# Side-chain substitutions in a minibinder against an ArsR-type helix-turn-helix protein

Target sequence: MKNSFDDELLAETTKIYKVFSNPTRVKLLYLLESNEMTVNEIAEKLDLAQSVVSHQLAILREHQLISFNKKGKYVSYTLNDPHILSIIELTFDHVSHVIKHEPHHYNFR

Starting binder sequence: MTATEQFLRQLDELERRMVAYAEDPESEDKYDLYDLAIQALAKALQLGYPAVEAPFAELSRIMVRGPDPEKIRAAVRRIREVVLQ

A model of the two together, with the target as the first chain:
């Protein structure tokens, strides 16, 4: 058996969790779940300055979580892999039980 | 303390921590620093200083591509100059 963890894989994985720790980035990823959106559309939806949104998008692009599509002078953004949202969704499900102070029931797939 | 004075104190602390990161990447979490920088940008815009956008963009590029204490201090000085003018 190989060494128990690939250090590079573990380091990159923890960076993804750091990316998810910011609520603006979580909201941004959800906006892109079913939509291709420009910076202006995202900024309007989140009520943020376009430059603030651009900085958040740069972080997400650094980790290959989103891509852009340039069509003439328009740039729009999409998720690279929508399955990444499943991590966030499972966390939301757990947290909803914590907030309600209810027993947790896990449904492993 | 005025909102501008509070911003400038927060900017000084951000600069100190970014320089520490540039000198020793184990000393700080760069994602915490990204978040603090974006929060500072948002605050400066809210206070009515849109000219900070260019030096904040430069600061972001420095942090991503090769943090360097002197470049960090120069970009932060430009932000401070916008707010103090």
């Amino acid at each position: 058996m190989k060494n128990s963890f690939d250090d590079e894989l573990l380091a990159e994985t923890t960076k993804i969790y750091k990316v998810f720790s910011n609520p603006t980035r979580v909201k941004l990823l959800y906006l892109l779940e079913s939509n291709e959106m420009t910076v202006n559309e995202i900024a309007e939806k989140l009520d943020l300055a376009q430059s603030v949104v651009s900085h958040q998008l740069a972080i997400l692009r650094e980790h290959q979580l989103i891509s852009f599509n340039k069509k003439g002078k328009y740039v729009s953004y999409t998720l690279n892999d929508p399955h990444i949202l499943s991590i966030i969704e499972l966390t939301f499900d757990h947290v909803s039980h914590v907030i309600k102070h209810e027993p947790h029931h896990y449904n492993f797939r | 303390m005025t909102a501008t004075e509070q911003f400038l104190r927060q900017l000084d602390e951000l600069e100190r921590r970014m320089v520490a990161y540039a000198e020793d990447p184990e000393s700080e979490d760069k994602y915490d620093l990204y978040d603090l920088a974006i929060q500072a940008l948002a605050k400066a815009l809210q206070l009515g200083y849109p000219a900070v956008e260019a030096p904040f963009a430069e600061l972001s590029r420095i942090m991503v591509r090769g943090p360097d204490p002197e470049k960090i201090r120069a970009a932060v000085r430009r932000i401070r100059e916008v707010v103090l003018q």

The target was an HTH arsR-type domain-containing protein from Lactobacillaceae, and the binder was a helical minibinder of 85 residues. All structures and binding outcomes described here were computed predictions, and none came from an assay.

The site had two parts. One stretch of the target supplied Ser51, Val52, His55, Gln56, Ile59, Glu62 and His63, largely along a helix. The other supplied Lys15, Lys18, Val19, Asn22 and Arg25, a patch rich in positive charge. The binder faced both mainly with its second helix, helped by the preceding loop and its third helix.

## Helix 2 opposite the target's Val52 and Arg25

The first mutant carried Leu41→Asn. In the starting design, the binder's Leu41 sat on helix 2 and rested against the target's Ser51, Val52 and His55. What the substitution did to predicted binding, relative to the start, was reduce it sharply. The mutant could not be placed on the target with confidence. Asparagine is fairly close to leucine in shape, but its amide is costly to bury without hydrogen-bond partners, so it probably made a poor neighbour for the target's Val52.

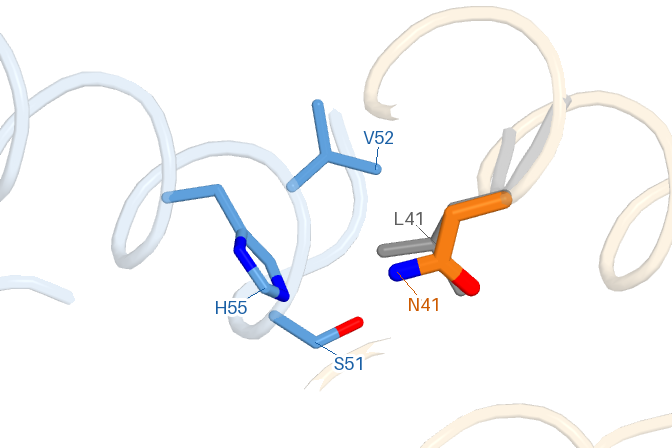
Leu41→Asn laid onto the earlier design's pose, with the old side chain in gray, the new one in orange and the target's Ser51, Val52 and His55 in blue. Here and below, any dashes link polar atoms that lie close in one sampled model; the discussion ignores those that don't recur across predictions.

Leu41→Ala replaced the same leucine, with its three target contacts, by a residue bearing only a methyl group. Predicted affinity versus the starting design was far lower, and no reliable binding pose emerged. Being nonpolar was apparently not enough, and the side chain also had to reach the target.

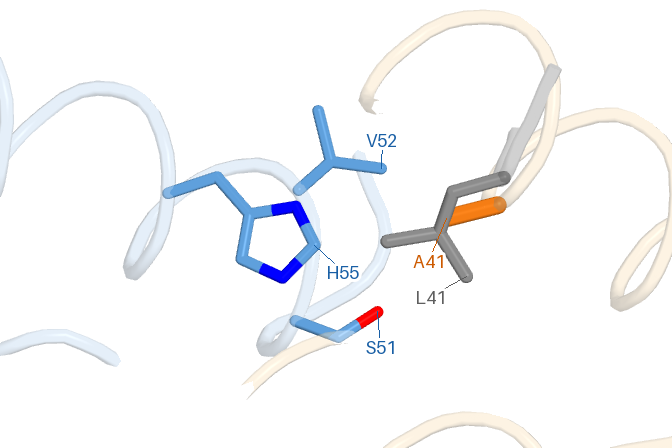
Leu41→Ala beside the target's Ser51, Val52 and His55.

One helical turn along, Leu45→Ala changed a binder residue that only grazed the target's Ala49, Ser51 and Val52. With this substitution made, recognition of the target was predicted to deteriorate severely, and the arrangement of the complex became uncertain. Such light contacts did not explain so large a loss. The leucine may have sheltered the edge of the interface or supported the binder's own fold.

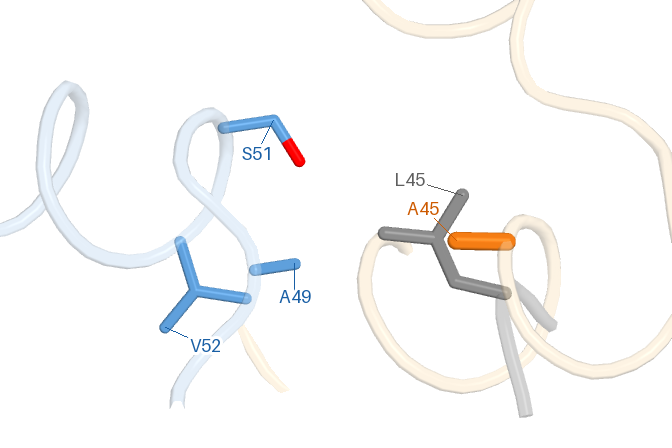
Leu45→Ala near the target's Ala49, Ser51 and Val52.

Asp35→Glu lengthened an acidic side chain on binder helix 2 by one methylene. The aspartate had formed a hydrogen bond with the target's Asn22 and a salt bridge with its Arg25. The effect on predicted binding, relative to the start, was a steep reduction, with no trustworthy pose from which to read contacts. Because the charge was unchanged, geometry was the likely cause: a longer arm may have carried the carboxylate past its partners.

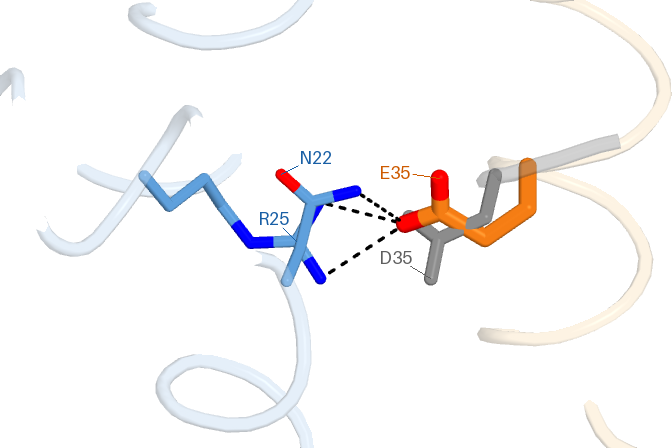
Asp35→Glu with the target's Asn22 and Arg25.

Leu45→Val returned to the binder leucine that brushed the target's Ala49, Ser51 and Val52. Computed affinity was far lower than for the starting design, which remained the best so far. This mutant also lacked a dependable pose. Valine favors helices less than leucine does, but alanine suits them well and had also fared badly, so lost length was the simpler inference for both.

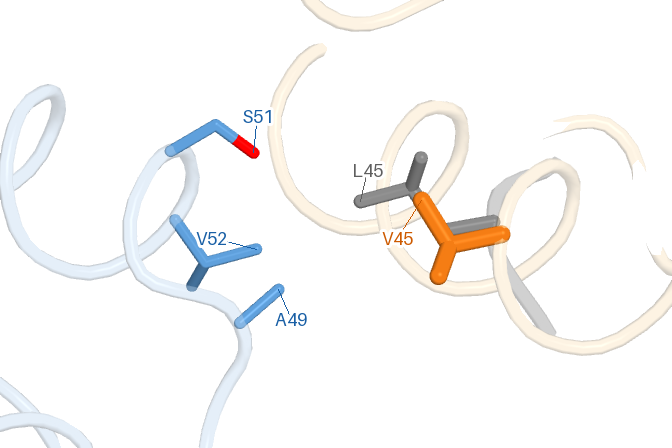
Leu45→Val near the target's Ala49, Ser51 and Val52.

## Helices 2 and 3 along the target's His55 helix

Val64→Arg altered a position on binder helix 3 that had no steady contact with the target. Once this substitution was made, recognition was predicted to improve over the start. The arginine just reached the target's Ala58 and Glu62. A long, positive side chain near a glutamate plausibly added electrostatic attraction, although no salt bridge appeared. This mutant became the best design so far, and Arg64 was carried forward.

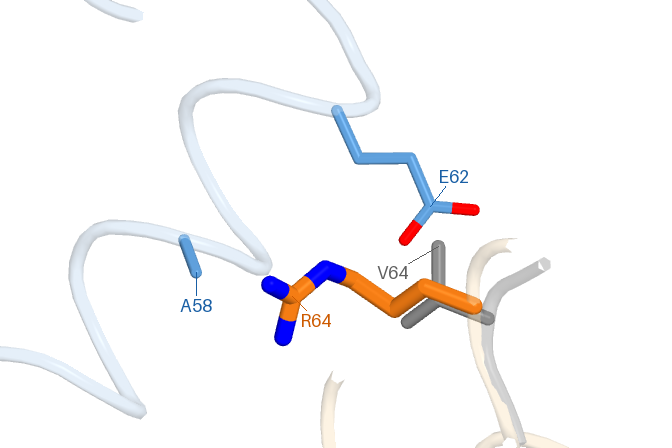
Val64→Arg with the target's Ala58 and Glu62.

Ile38→Met changed the middle of binder helix 2, where isoleucine lay against the target's His55 and Gln56. What it did to modelled binding, relative to the best design so far, was weaken it greatly. No well-defined complex was obtained. Methionine is similarly hydrophobic but unbranched and flexible, which suggested that the compact shape of isoleucine mattered.

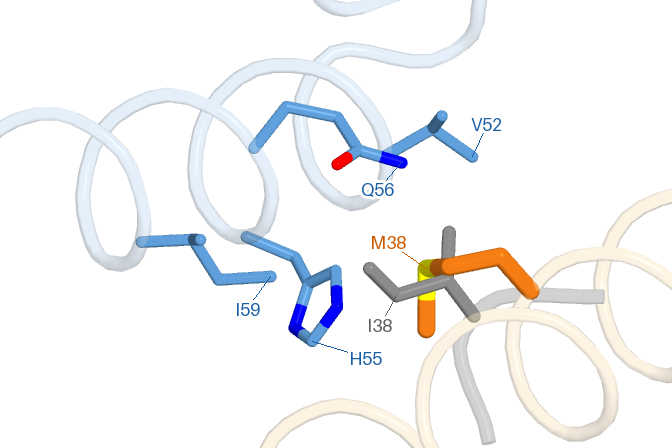
Ile38→Met among the target's Val52, His55, Gln56 and Ile59.

Leu41→Val shortened the binder leucine that, in the Arg64 design, pressed against the target's Ser51 and Val52. Expected affinity versus that design was far lower, and the binder's position was left unresolved. Valine branches next to the backbone and reaches less far than leucine. Together with asparagine and alanine, it pointed to a need for both length and nonpolar character.

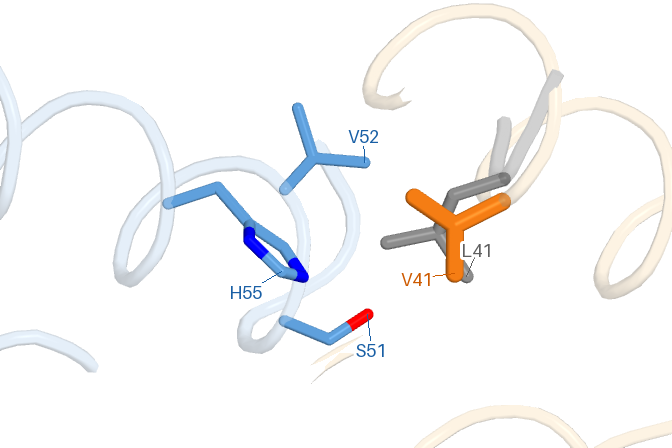
Leu41→Val beside the target's Ser51, Val52 and His55.

Ala57→Asp placed a carboxylate on binder helix 3, where alanine had made only glancing contact with the target's His55. With the change in place, recognition was predicted to improve on the best design so far. Asp57 formed a hydrogen bond with that histidine, whose ring can donate one to a carboxylate. Turning a marginal contact into a specific polar one probably accounted for the gain. Asp57 was kept alongside Arg64.

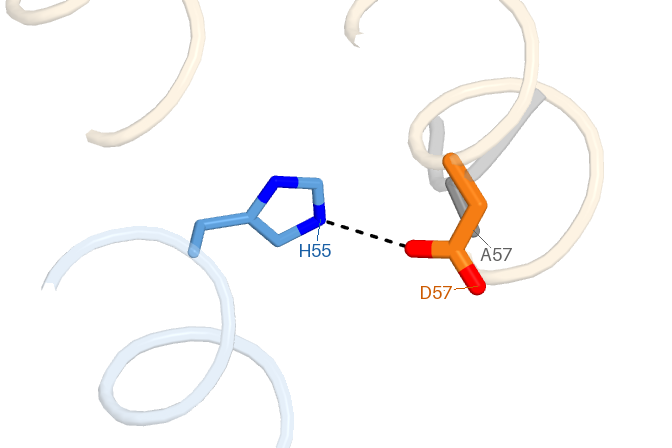
Ala57→Asp with the target's His55.

## The loop and the length of helix 2

Asp29→Tyr changed the binder loop just before helix 2. The aspartate had leaned on the target's Lys18 and formed a salt bridge with it. The effect on predicted binding, relative to the best design so far, was a large reduction. Tyr29 only skimmed the lysine. A neutral ring could not supply the charge pairing, and its bulk apparently brought no useful packing in return.

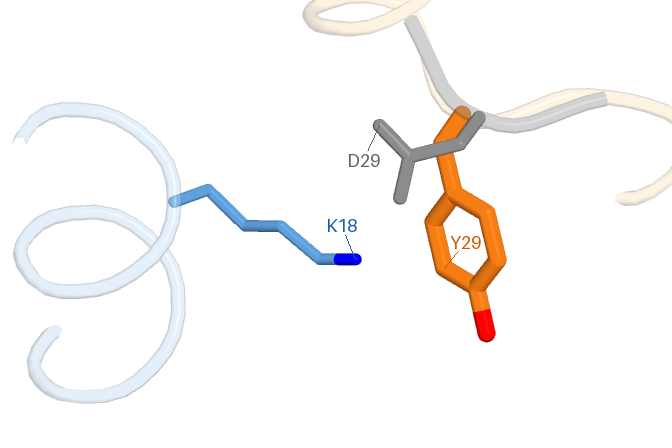
Asp29→Tyr with the target's Lys18.

Leu41→Ala was then made in the binder carrying Asp57 and Arg64, where the leucine contacted the target's Ser51, Val52 and His55. Modelled affinity versus that design was far lower, and again no convincing pose was found. The two gains on helix 3 seemed unable to compensate for losing this hydrophobic contact.

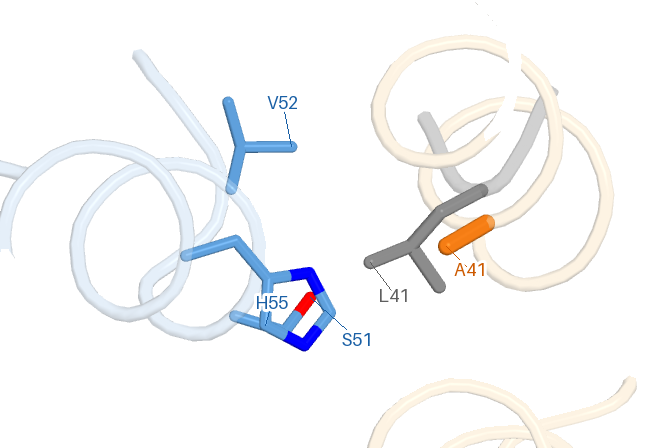
Leu41→Ala with the target's Ser51, Val52 and His55.

Tyr34→Glu replaced an aromatic residue on binder helix 2 that lay against the target's Ile59. With this substitution made, recognition was predicted to continue about unaltered, so the best design so far kept its tyrosine. Glu34 still rested on the target's Ile59, but it brought a negative charge close to the target's Glu62. Its methylenes may have preserved enough packing, and any repulsion had little net effect.

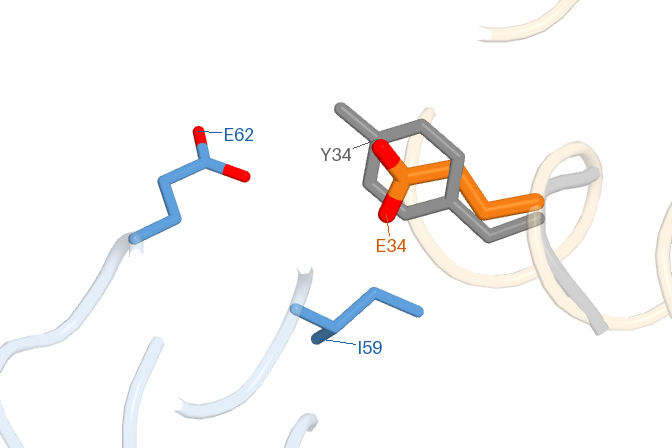
Tyr34→Glu near the target's Ile59 and Glu62.

Tyr31→Met altered the beginning of binder helix 2. In the best design so far, the tyrosine contacted the target's Lys15, Lys18 and His63, and formed a hydrogen bond with that histidine. What the substitution did to predicted binding was essentially nothing, and it was not retained. Met31 lay against the target's Lys18 and Ile59. The bond to His63 was gone, as was the one between the binder's Asp35 and the target's Asn22. New nonpolar contact may have roughly balanced those losses.

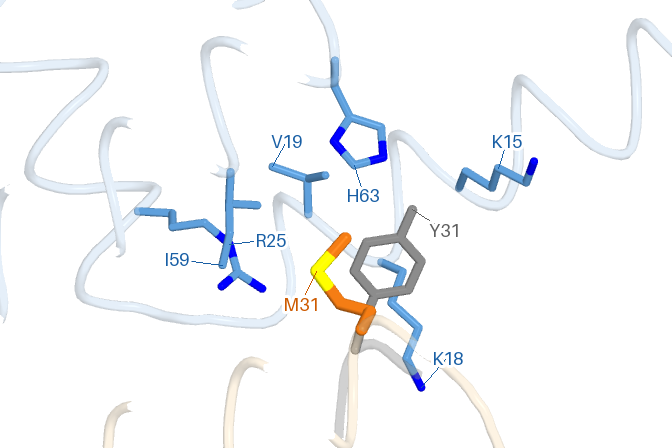
Tyr31→Met among the target's Lys15, Lys18, Val19, Arg25, Ile59 and His63.

Ala42→Phe put a large ring on binder helix 2, where alanine had lightly touched the target's Val52. Computed affinity versus the best design so far was far lower. Phe42 did make fuller contact with that valine, so the contacts alone did not explain the result. The ring may have crowded a spot where the two proteins needed to approach closely.

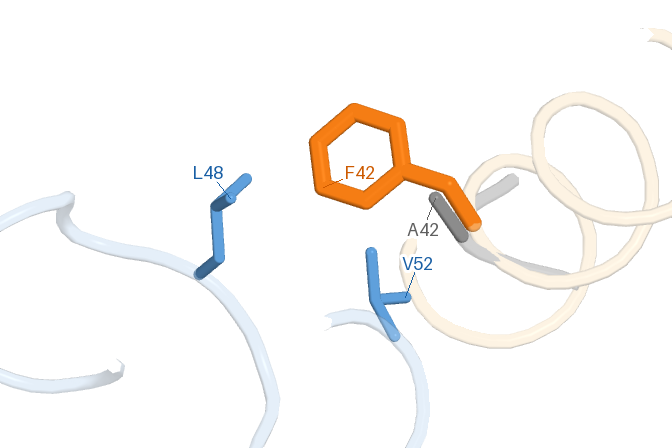
Ala42→Phe near the target's Leu48 and Val52.

Tyr31→Leu revisited the binder tyrosine that touched the target's Lys15 and Lys18 and hydrogen-bonded to its His63. With leucine there, recognition was predicted to improve over the best design so far. Leu31 nestled against the target's Lys18, Val19 and Ile59. The His63 bond disappeared, the binder's Asp29 lost its salt bridge to the target's Lys18, and the binder's Asp35 lost its hydrogen bond to the target's Asn22.

A closer hydrophobic fit probably outweighed these losses, since leucine engaged both Val19 and Ile59 of the target, whereas methionine had engaged only the latter of the pair. Leu31 joined Asp57 and Arg64 in the best design so far.

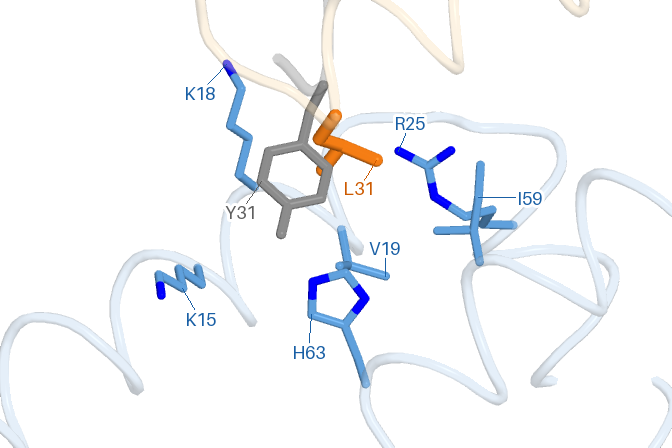
Tyr31→Leu among the target's Lys15, Lys18, Val19, Arg25, Ile59 and His63.

## Around the target's Ser51 and Gln56

Glu53→Phe changed a residue on binder helix 3 that both lay against the target's Ser51 and hydrogen-bonded to it. What this did to modelled binding, relative to the best design so far, was reduce it drastically. The mutant had no reliable placement on the target. Phenylalanine cannot replace a carboxylate as a hydrogen-bond acceptor, so the likely cost was a lost polar anchor, perhaps compounded by the ring's bulk.

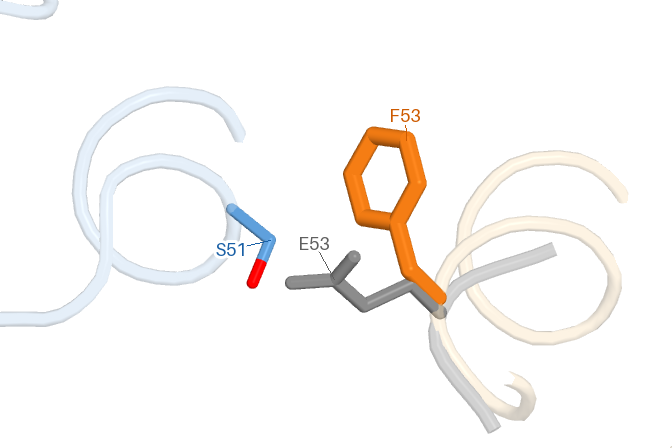
Glu53→Phe with the target's Ser51.

Ile38→Ala trimmed the binder isoleucine that rested on the target's His55 and Gln56. Predicted affinity versus the best design so far was far lower, and the complex could not be modelled with confidence. Alanine probably left a gap in the middle of the interface. Read with the methionine mutant, this suggested that the position required both volume and a particular shape.

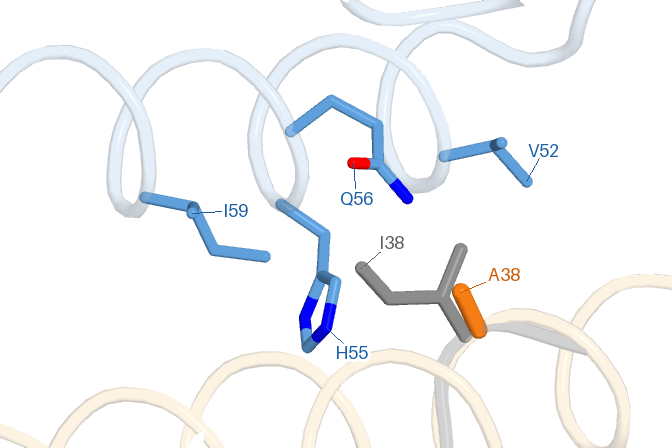
Ile38→Ala among the target's Val52, His55, Gln56 and Ile59.

## The whole interface

The best design overall carried Tyr31→Leu + Ala57→Asp + Val64→Arg. It was predicted to bind far better than the start, and its interface was modelled with confidence.

Final binder sequence: MTATEQFLRQLDELERRMVAYAEDPESEDKLDLYDLAIQALAKALQLGYPAVEAPFDELSRIMRRGPDPEKIRAAVRRIREVVLQ

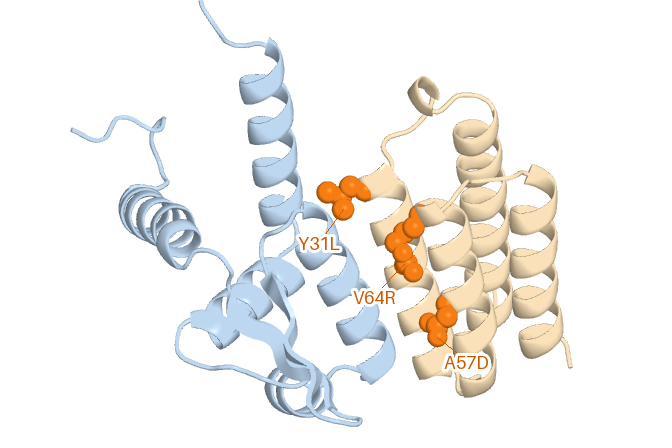
The final complex, with the target in pale blue, the binder in pale orange and the side chains that differ from the start as orange spheres.

The predictions favored a hydrophobic ridge along binder helix 2. It consisted of leucine at 31 against the target's Lys18, Val19 and Ile59, isoleucine at 38 against its His55 and Gln56, and leucine at 41 against its Ser51, Val52 and His55. They also favored keeping binder position 42 small and position 45 a full-length leucine. Binder position 34 was more tolerant, with either tyrosine or glutamate covering the target's Ile59.

Around that ridge, the predictions favored acidic binder side chains matched to polar or positive partners: Asp35 with the target's Arg25, Glu53 with its Ser51, and Asp57 with its His55. Aspartate was also preferred over tyrosine at binder position 29. It still touched the target's Lys18 in the final model, although the binder's Asp32 supplied the salt bridge there. At the rim, arginine at binder position 64 suited the neighbourhood of the target's Glu62.

On the binder, the predictions argued against shortening residues 38, 41 or 45, making 41 polar, or placing aromatic rings at 29, 42 or 53. Even the conservative Asp35→Glu and Ile38→Met were strongly disfavored, so the predicted preference at those positions was for side chains that matched the target in length and shape as well as in charge and polarity.